A lysine in a helix, met by two tyrosines of the starting nanobody (VHH), marks this site on the ATP-dependent Clp protease proteolytic subunit from Sphingomonadales. Every structure and every verdict on binding here comes from computation, not from experiment.

The target sequence is: MQFFKLAAVALFFMMQFNVERAVSQEVDGVGDQEEVSRDEVDEGEDYGVIFLFGSINDKSINFLMQTINNMQKRDVDRIWLVINSGGGTVESALSFYNMVQSFDVKLDTYNVGQASSAAAMMFLSGERRVMAPNSYFMIHDITTNAGTVDEYGLKNKLELMNSLQNAYTRIYSKETGITLERVRKLMRDVTYLDEKSCMEMNFCTEVSYAELPKESFYASVSEDGATYVFPVR

The starting nanobody is: QVQLVESGGGLVQPRGSLRLSCAASGFLSDYLYVSWYRQAPGKEREMVSTITSYGGPTNYSDSVKGRFTISRDNAKNTVYLHMNSLKPEDTAVYYCNAYKPRDDPWGQGTQVTVSS

Folding the sequences together gives this model.
């Protein structure tokens, strides 16, 4: 019987670099003698799992990118990015979407609760975009806090918002095949998608309870940091 | 990567009809969607229509909505563009494209010319 042990402080320091054997254990590989691992992929498909729960901002994205890099150094072939998020900073999510092409690891996204706003961009970064039953997906127009600005500051802020809105619209259109005009309307109307409409509109590639590996590298990432859990036994 | 080959272009009179075909060397069902684009001389390539593999709706640009119909035949790995009520403004090279993350092959294009 394998289980994960959590040592948040130790894992944080070891993620700085040269993480050797962070968690002791005598992983014996005393698994079942299941002769047939039906639906098992070949040995080249080693998934890592990253939970991204909560707000998206530069801190959470920075920890996420560091976590992905650390998993790649351990020959992780594919990563499940498990999402439950109401969104956050639009620029941070956009940067992650753009960086996905630089990864040498395939990324699959799994919405287990909500993927709303900036988190919808994170969800669309996956090659497989899996929506768990009873979860939802939401897109809407970019919002911002104008703060204290003069007239030219307001005009410049509006241009920035238009640029970000256009970038999101183009990405949503590219990832779904929906026209730019229709995407703009979906965002303006604040559109919620359940699993049926997510499939119908091509925002997700499948609806299922994804099979996450029970014995693999796991991490939880938030704006407060990253916590690794290595498999035990 | 699949190869895409367009055919069915040609010269047609205004208000005429054409059917374009996009044949694929592999399974188009592996892609999220297939699109028709067009590029008129001196203009940027623009999307005309899309059709998805997962039961999503077909999509059309405003300039062709109501006149063009996109369809697919999965058994033949072929996507069609049925063009009706053609106008001189529809004169362009028409390109087929299929999309999924990190894999978006293009065809070489087929010329459609609508005489003025």
């Amino acid at each position: 019987m394998q289980f994960f042990k959590l040592a948040a402080v130790a894992l944080f320091f070891m993620m700085q670099f040269n993480v050797e054997r962070a968690v002791s254990q005598e992983v014996d590989g005393v698994g079942d003698q299941e002769e047939v691992s039906r639906d098992e992929v070949d040995e080249g498909e080693d998934y890592g799992v990253i939970f991204l729960f909560g707000s998206i901002n530069d801190k959470s994205i920075n920890f996420l990118m560091q976590t992905i890099n650390n998993m790649q150094k351990r020959d992780v072939d594919r990563i499940w990015l498990v999402i439950n998020s109401g969104g956050g900073t639009v620029e941070s999510a956009l940067s992650f979407y753009n960086m996905v092409q630089s990864f040498d690891v395939k990324l699959d996204t799994y919405n287990v609760g909500q993927a709303s706003s900036a988190a919808a961009m994170m969800f669309l970064s996956g090659e497989r975009r899996v929506m768990a039953p009873n979860s939802y997906f939401m897109i809407h127009d970019i919002t911002t806090n104008a703060g204290t600005v003069d007239e030219y500051g307001l005009k410049n802020k509006l241009e920035l918002m238009n640029s970000l809105q256009n970038a999101y619209t183009r990405i949503y259109s590219k990832e779904t095949g929906i026209t730019l005009e229709r995407v703009r309307k979906l965002m303006r109307d604040v559109t919620y998608l359940d699993e049926k409409s997510c499939m119908e509109m091509n925002f997700c590639t499948e609806v299922s309870y994804a099979e996450l590996p029970k014995e693999s590298f796991y991490a939880s990432v938030s704006e407060d940091g990253a916590t690794y859990v290595f498999p035990v036994r | 990567q699949v190869q895409l080959v367009e055919s069915g272009g040609g010269l047609v009179q205004p208000r005429g009809s054409l059917r374009l075909s996009c044949a694929a060397s592999g399974f188009l069902s592996d892609y999220l969607y297939v699109s028709w684009y067009r590029q008129a001389p001196g203009k940027e390539r623009e999307m005309v229509s899309t059709i998805t593999s997962y039961g999503g709706p077909t999509n059309y640009s405003d300039s062709v909505k109501g006149r063009f119909t996109i369809s697919r035949d999965n058994a033949k790995n072929t996507v069609y563009l049925h063009m009706n009520s053609l106008k001189p403004e529809d004169t362009a090279v028409y390109y087929c494209n299929a999309y999924k993350p990190r894999d978006d092959p293009w065809g070489q294009g087929t010329q459609v010319t609508v005489s003025s």

Residues are numbered sequentially along each chain, not by an antibody scheme. The lysine is target Lys174, and the tyrosines are binder Tyr33 in CDR1 and Tyr99 in CDR3. The binder's CDR2 meets target Gly177, Arg182, Glu200 and Asn202, while its CDR3 also reaches target Val100 and Glu127. Each mutant is made from, and compared with, the best design so far, called the reference.

What follows from leucine in place of Gly55 in CDR2, together with lysine in place of Pro101 in CDR3? The mutant is a better predicted binder and becomes the reference. Leu55 grazes target Glu200, where glycine has no steady contact. Proline rests only against target Glu127, whereas Lys101 lies along target Ser125, Gly126 and Glu127, hydrogen-bonds to the Leu124 backbone and forms a salt bridge with Glu175. Its long, positive side chain plausibly suits this acidic spot despite nearby target Arg129, though the paired changes cannot be credited separately.

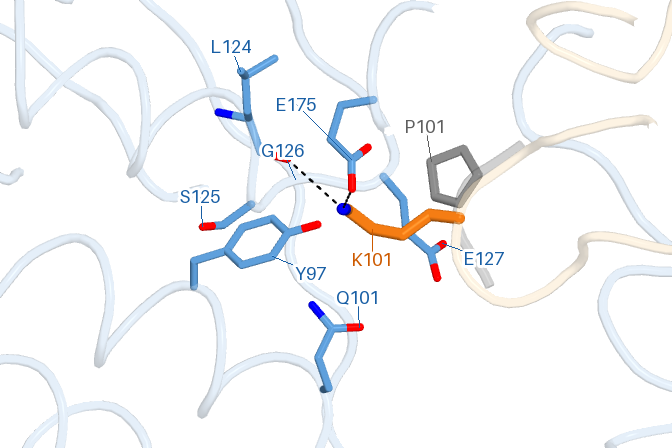
Lysine (orange) in place of Pro101 (gray), with the old binder laid onto the new pose, near target Leu124, Glu127 and Glu175 (blue). Each close-up shows one of several predicted models, with close polar atoms joined by dashes; only those that persist from model to model count as bonds in the text.

How does the binder fare with glutamate in place of Tyr99 in CDR3? The change is predicted to be strongly deleterious. Tyr99 lies against target Lys174 and Glu175 and hydrogen-bonds to the latter, while the mutant cannot be placed reliably on the target. Losing the ring and bringing a negative charge toward Glu175 may both contribute.

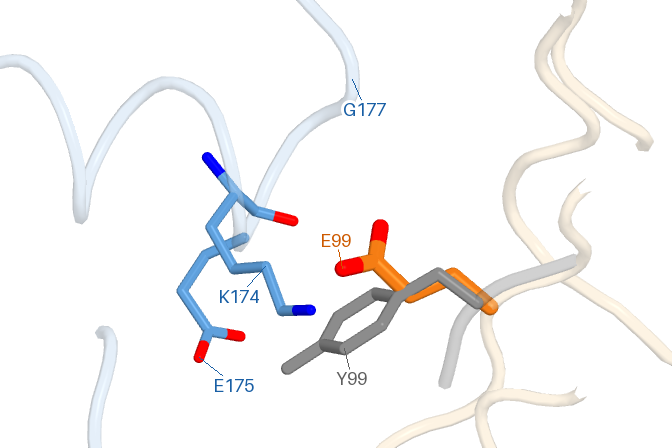
Glutamate in place of Tyr99, laid onto the reference pose beside target Lys174, Glu175 and Gly177.

What does arginine in place of Tyr33 do in CDR1? It gives a poorer predicted binder. Arginine keeps the hydrogen bond to the backbone of target Lys174, but of tyrosine's packing against target Lys174, Thr176 and Gly177, only the last remains. A flexible chain seems to cover this surface less well than a flat ring.

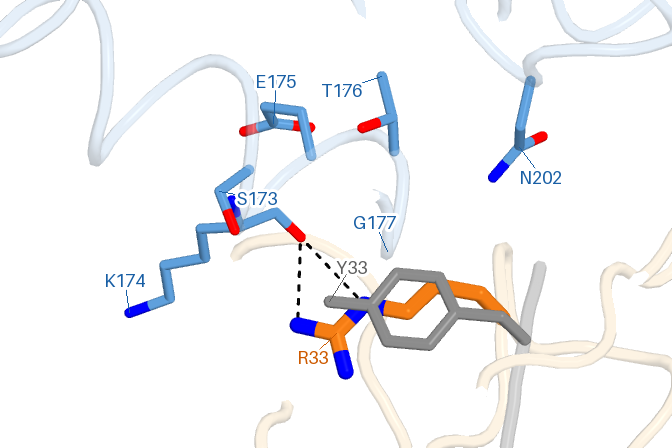
Arginine in place of Tyr33, beside target Lys174, Thr176 and Gly177.

What happens with glycine in place of Lys101 in CDR3? This is predicted to be severely damaging. Glycine has no side chain to reach target Leu124 or Glu175, and no dependable pose emerges. Since binder Leu55 is still present, the result points to the lysine's importance, although glycine may also loosen the loop.

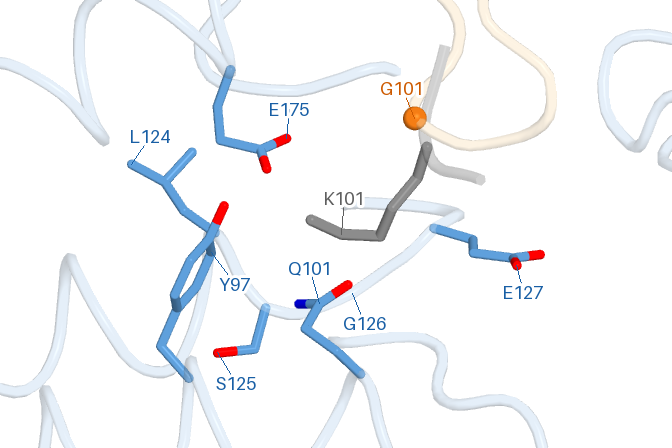
Glycine in place of Lys101, laid onto the reference pose near target Leu124, Glu127 and Glu175.

What comes of asparagine in place of Tyr31 in CDR1, plus aspartate in place of Arg102 in CDR3? The mutant is a far poorer predicted binder, and its position on the target is uncertain. In the reference, Tyr31 has no steady contact, while Arg102 forms a salt bridge with target Glu127. Reversing that charge could create repulsion, but neither change is tested alone.

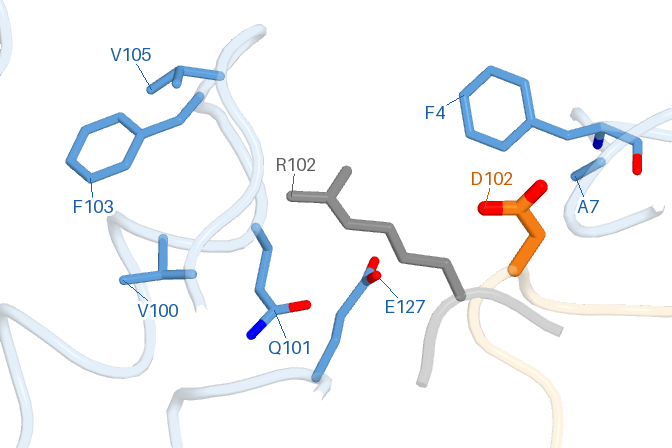
Aspartate in place of Arg102, laid onto the reference pose near target Val100, Gln101 and Glu127.

How does leucine in place of Tyr33 compare with the reference? This CDR1 change is predicted to be highly deleterious. Leucine still sits against target Thr176 and Gly177, but loses both the packing and the backbone hydrogen bond at target Lys174. Arginine keeps that bond and costs less, suggesting that the position needs a hydrogen-bond donor as well as bulk.

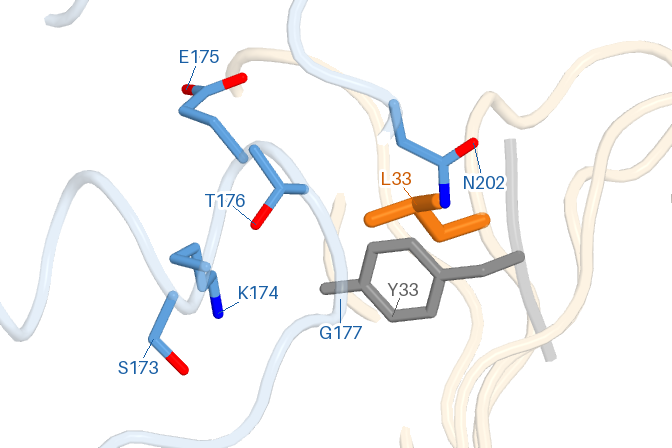
Leucine in place of Tyr33, beside target Lys174, Thr176 and Gly177.

What is the effect of glutamine in place of Lys100 in CDR3? It is predicted to be damaging. Neither residue touches the target consistently, so the contacts do not explain the loss.

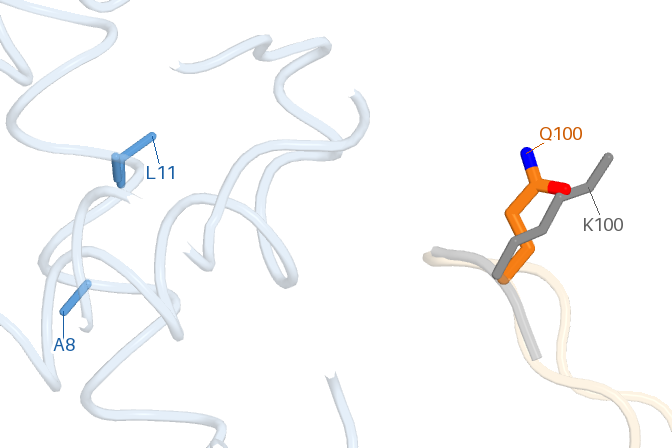
Glutamine in place of Lys100, with target Ala8 and Leu11.

What about phenylalanine in place of Asp30 in CDR1, with asparagine in place of Tyr99 in CDR3? Together they make a much poorer predicted binder, with no trustworthy pose. Asp30 has no regular target partner, whereas Tyr99 engages target Lys174 and Glu175. The small asparagine probably cannot cover the same surface, though the phenylalanine may share responsibility.

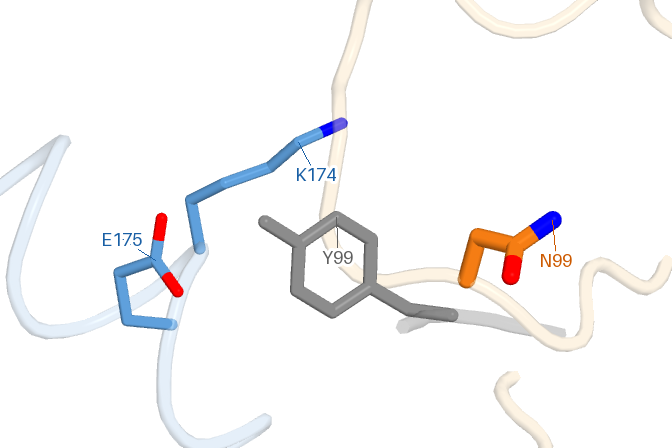
Asparagine in place of Tyr99, laid onto the reference pose beside target Lys174 and Glu175.

Where does lysine in place of Leu32, in CDR1, leave the design? The change is predicted to be deleterious. The backbone hydrogen bond from Leu32 to target Asn202 gives way to packing against target Glu127 and a bond to its backbone, with the new positive charge near target Arg129. Binder Tyr54 also loses target Met199, and binder Lys101 loses its packing against target Ser125 and Gly126. Repulsion and these losses may outweigh the new contacts.

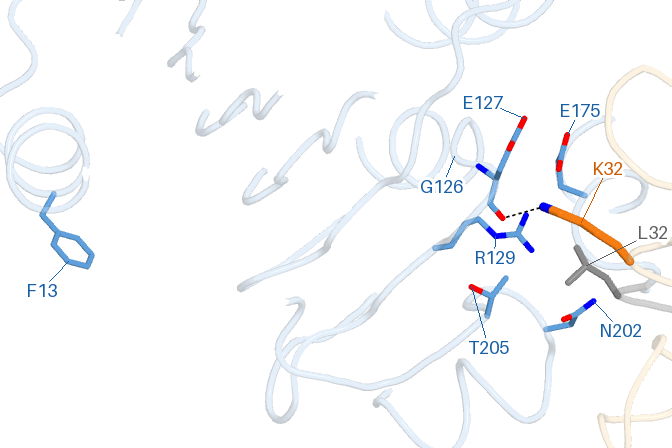
Lysine in place of Leu32, near target Glu127, Arg129 and Asn202.

What results when arginine in place of Tyr33 is paired with valine in place of Pro57 in CDR2? The pair yields a poorer predicted binder. Val57 sits more fully against target Glu200 than proline does, but Arg33 retains only the hydrogen bond to the backbone of target Lys174. The outcome resembles that of Arg33 alone, leaving valine's own effect unclear.

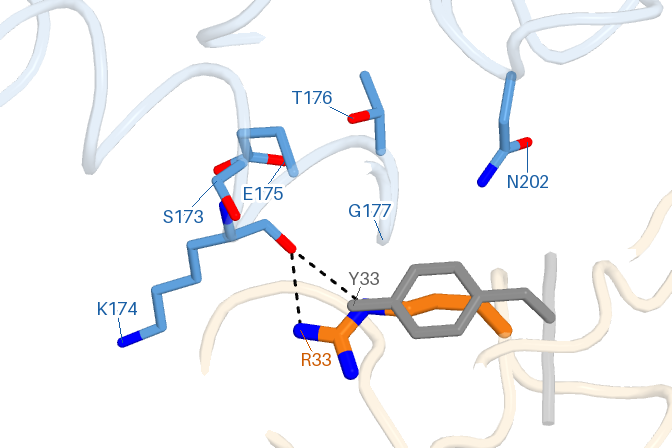
Arginine in place of Tyr33, with target Lys174, Gly177 and Asn202.

How does CDR3 respond to arginine in place of Tyr99? The change is predicted to be very damaging. Arginine forms a salt bridge with target Glu175, but also lies against the positive target Lys174, and binder Met47 in the framework loses contact with target Thr179. A neutral ring appears to suit these adjacent opposite charges better than a side chain of either sign.

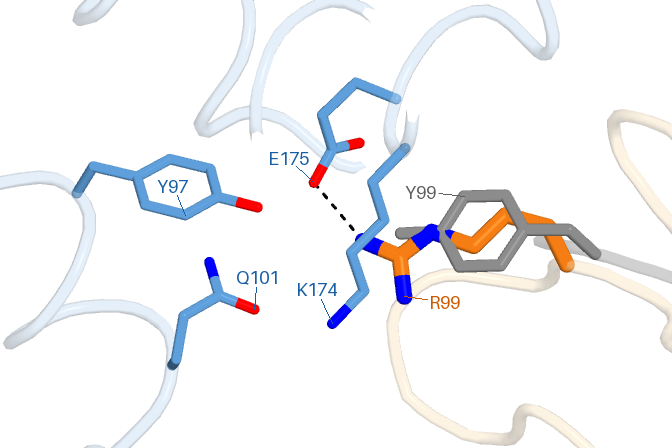
Arginine in place of Tyr99, near target Tyr97, Lys174 and Glu175.

What does glycine in place of Asp104 do in CDR3? The result is a far poorer predicted binder. Neither residue has a steady target contact, and the only contact lost is the proximity of binder Lys101 to the like-charged target Arg129. That does not explain the result; aspartate might help shape the loop.

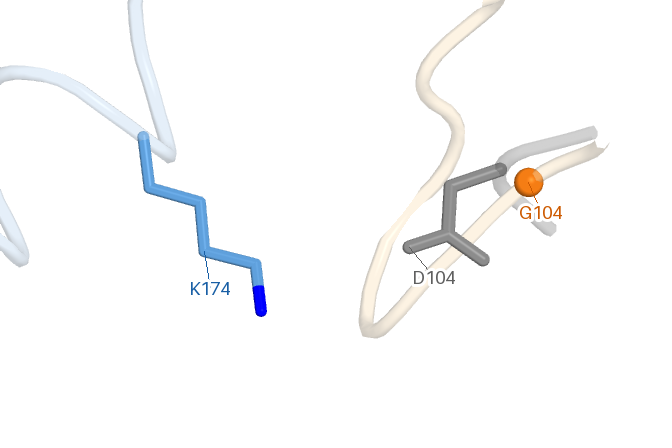
Glycine in place of Asp104, with target Lys174.

How does isoleucine in place of Lys100 turn out? This CDR3 change is predicted to be deleterious. Like lysine and glutamine, isoleucine makes no lasting contact with the target, so the preference for lysine remains unexplained.

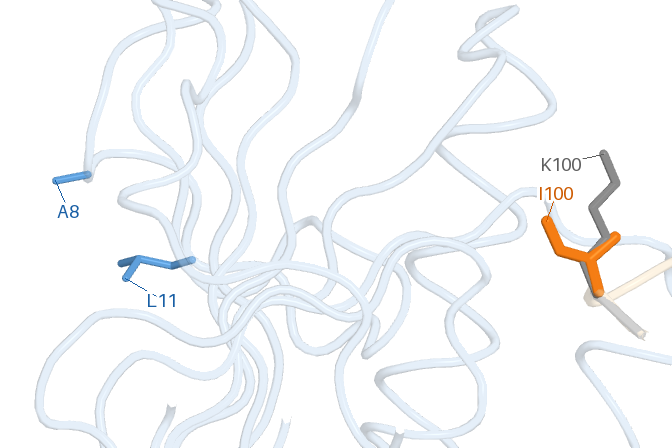
Isoleucine in place of Lys100, with target Ala8 and Leu11.

And what of isoleucine in place of Asp103, also in CDR3? The mutant is a poorer predicted binder. Neither side chain engages the target steadily, but binder Lys101 stops resting against target Gly126, which hints at an indirect effect through the loop.

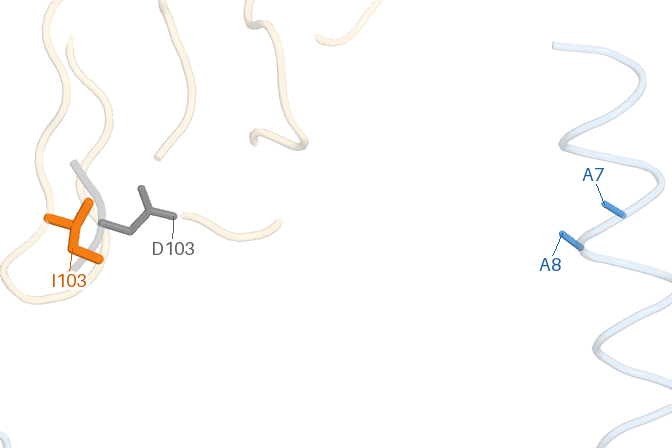
Isoleucine in place of Asp103, with target Ala7 and Ala8.

What happens with isoleucine in place of Pro57 in CDR2? The change is predicted to be advantageous and is carried into the new reference. Isoleucine, like proline, only brushes target Glu200, while binder Arg102 gains a hydrogen bond to the backbone of target Phe103. The local contacts offer no clear reason for the gain.

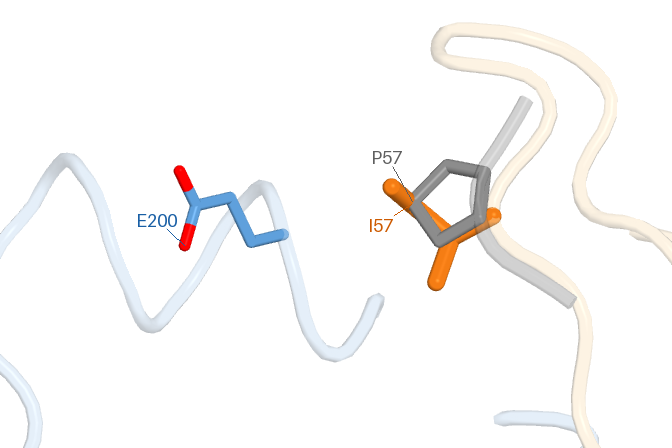
Isoleucine in place of Pro57, beside target Glu200.

What follows from arginine in place of Leu55 in CDR2? It is predicted to be beneficial, and this mutant becomes the reference. Leucine's packing against target Glu200 is replaced by a salt bridge, and binder Tyr54 now also leans on Glu200, although binder Arg102 loses its bond to target Phe103. A positive partner probably suits this carboxylate better than a hydrocarbon does.

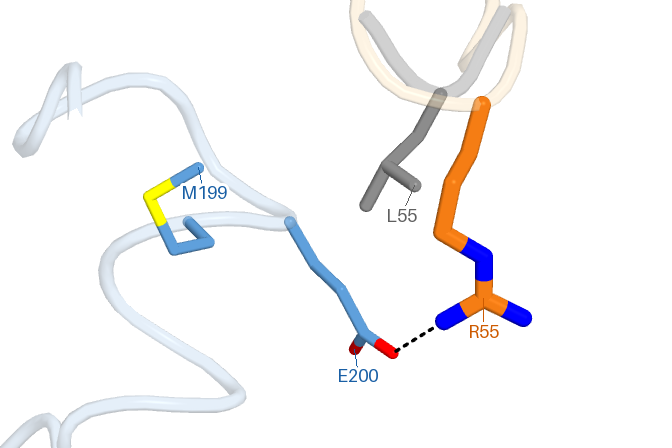
Arginine in place of Leu55, beside target Met199 and Glu200.

How does arginine in place of Tyr99 fare in this reference? It gives a poorer predicted binder, by a smaller margin than before. Arginine again trades tyrosine's hydrogen bond to target Glu175 for a salt bridge while lying against target Lys174, and binder Arg102 gains packing on target Glu127. The salt bridge apparently does not offset the lost ring and the neighbouring like charge.

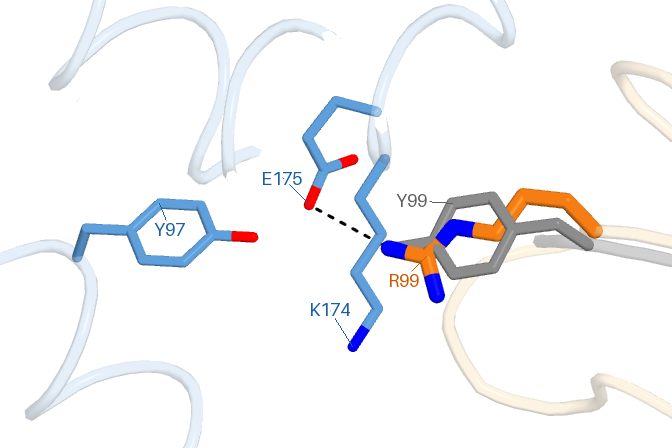
Arginine in place of Tyr99, with target Tyr97, Lys174 and Glu175.

The best design overall has arginine in place of Gly55, isoleucine in place of Pro57 and lysine in place of Pro101. It is a far better predicted binder than the start, and its interface is modelled with confidence.

Its sequence is: QVQLVESGGGLVQPRGSLRLSCAASGFLSDYLYVSWYRQAPGKEREMVSTITSYRGITNYSDSVKGRFTISRDNAKNTVYLHMNSLKPEDTAVYYCNAYKKRDDPWGQGTQVTVSS

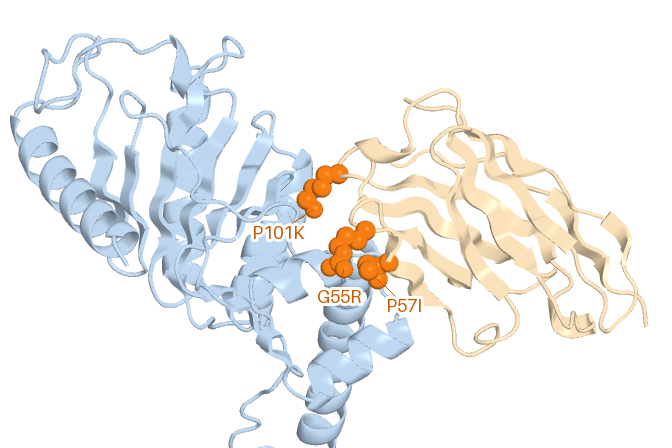
The whole final complex, with the target pale blue, the binder pale orange and the side chains that differ from the start as orange spheres.

For this target, the predictions favor tyrosines at binder positions 33 and 99, where neutral rings combine packing with hydrogen bonding along target Lys174 to Gly177. They also favor long, positive side chains at two places: lysine at binder position 101, reaching target Glu175 and the Leu124 backbone, and arginine at binder position 55, paired with target Glu200. Isoleucine is preferred to proline at binder position 57, for unclear reasons. Binder Met47, Thr50, Thr52, Tyr54 and Asn59 supply further modelled contacts, though no mutant tests them.

The predictions argue against charged or smaller replacements for Tyr33 and Tyr99, against glycine at binder position 101, against lysine at position 32 and, less certainly, against an acid at position 102. They also favor keeping binder Lys100, Asp103 and especially Asp104, whose replacement weakens predicted binding even though none steadily touches the target.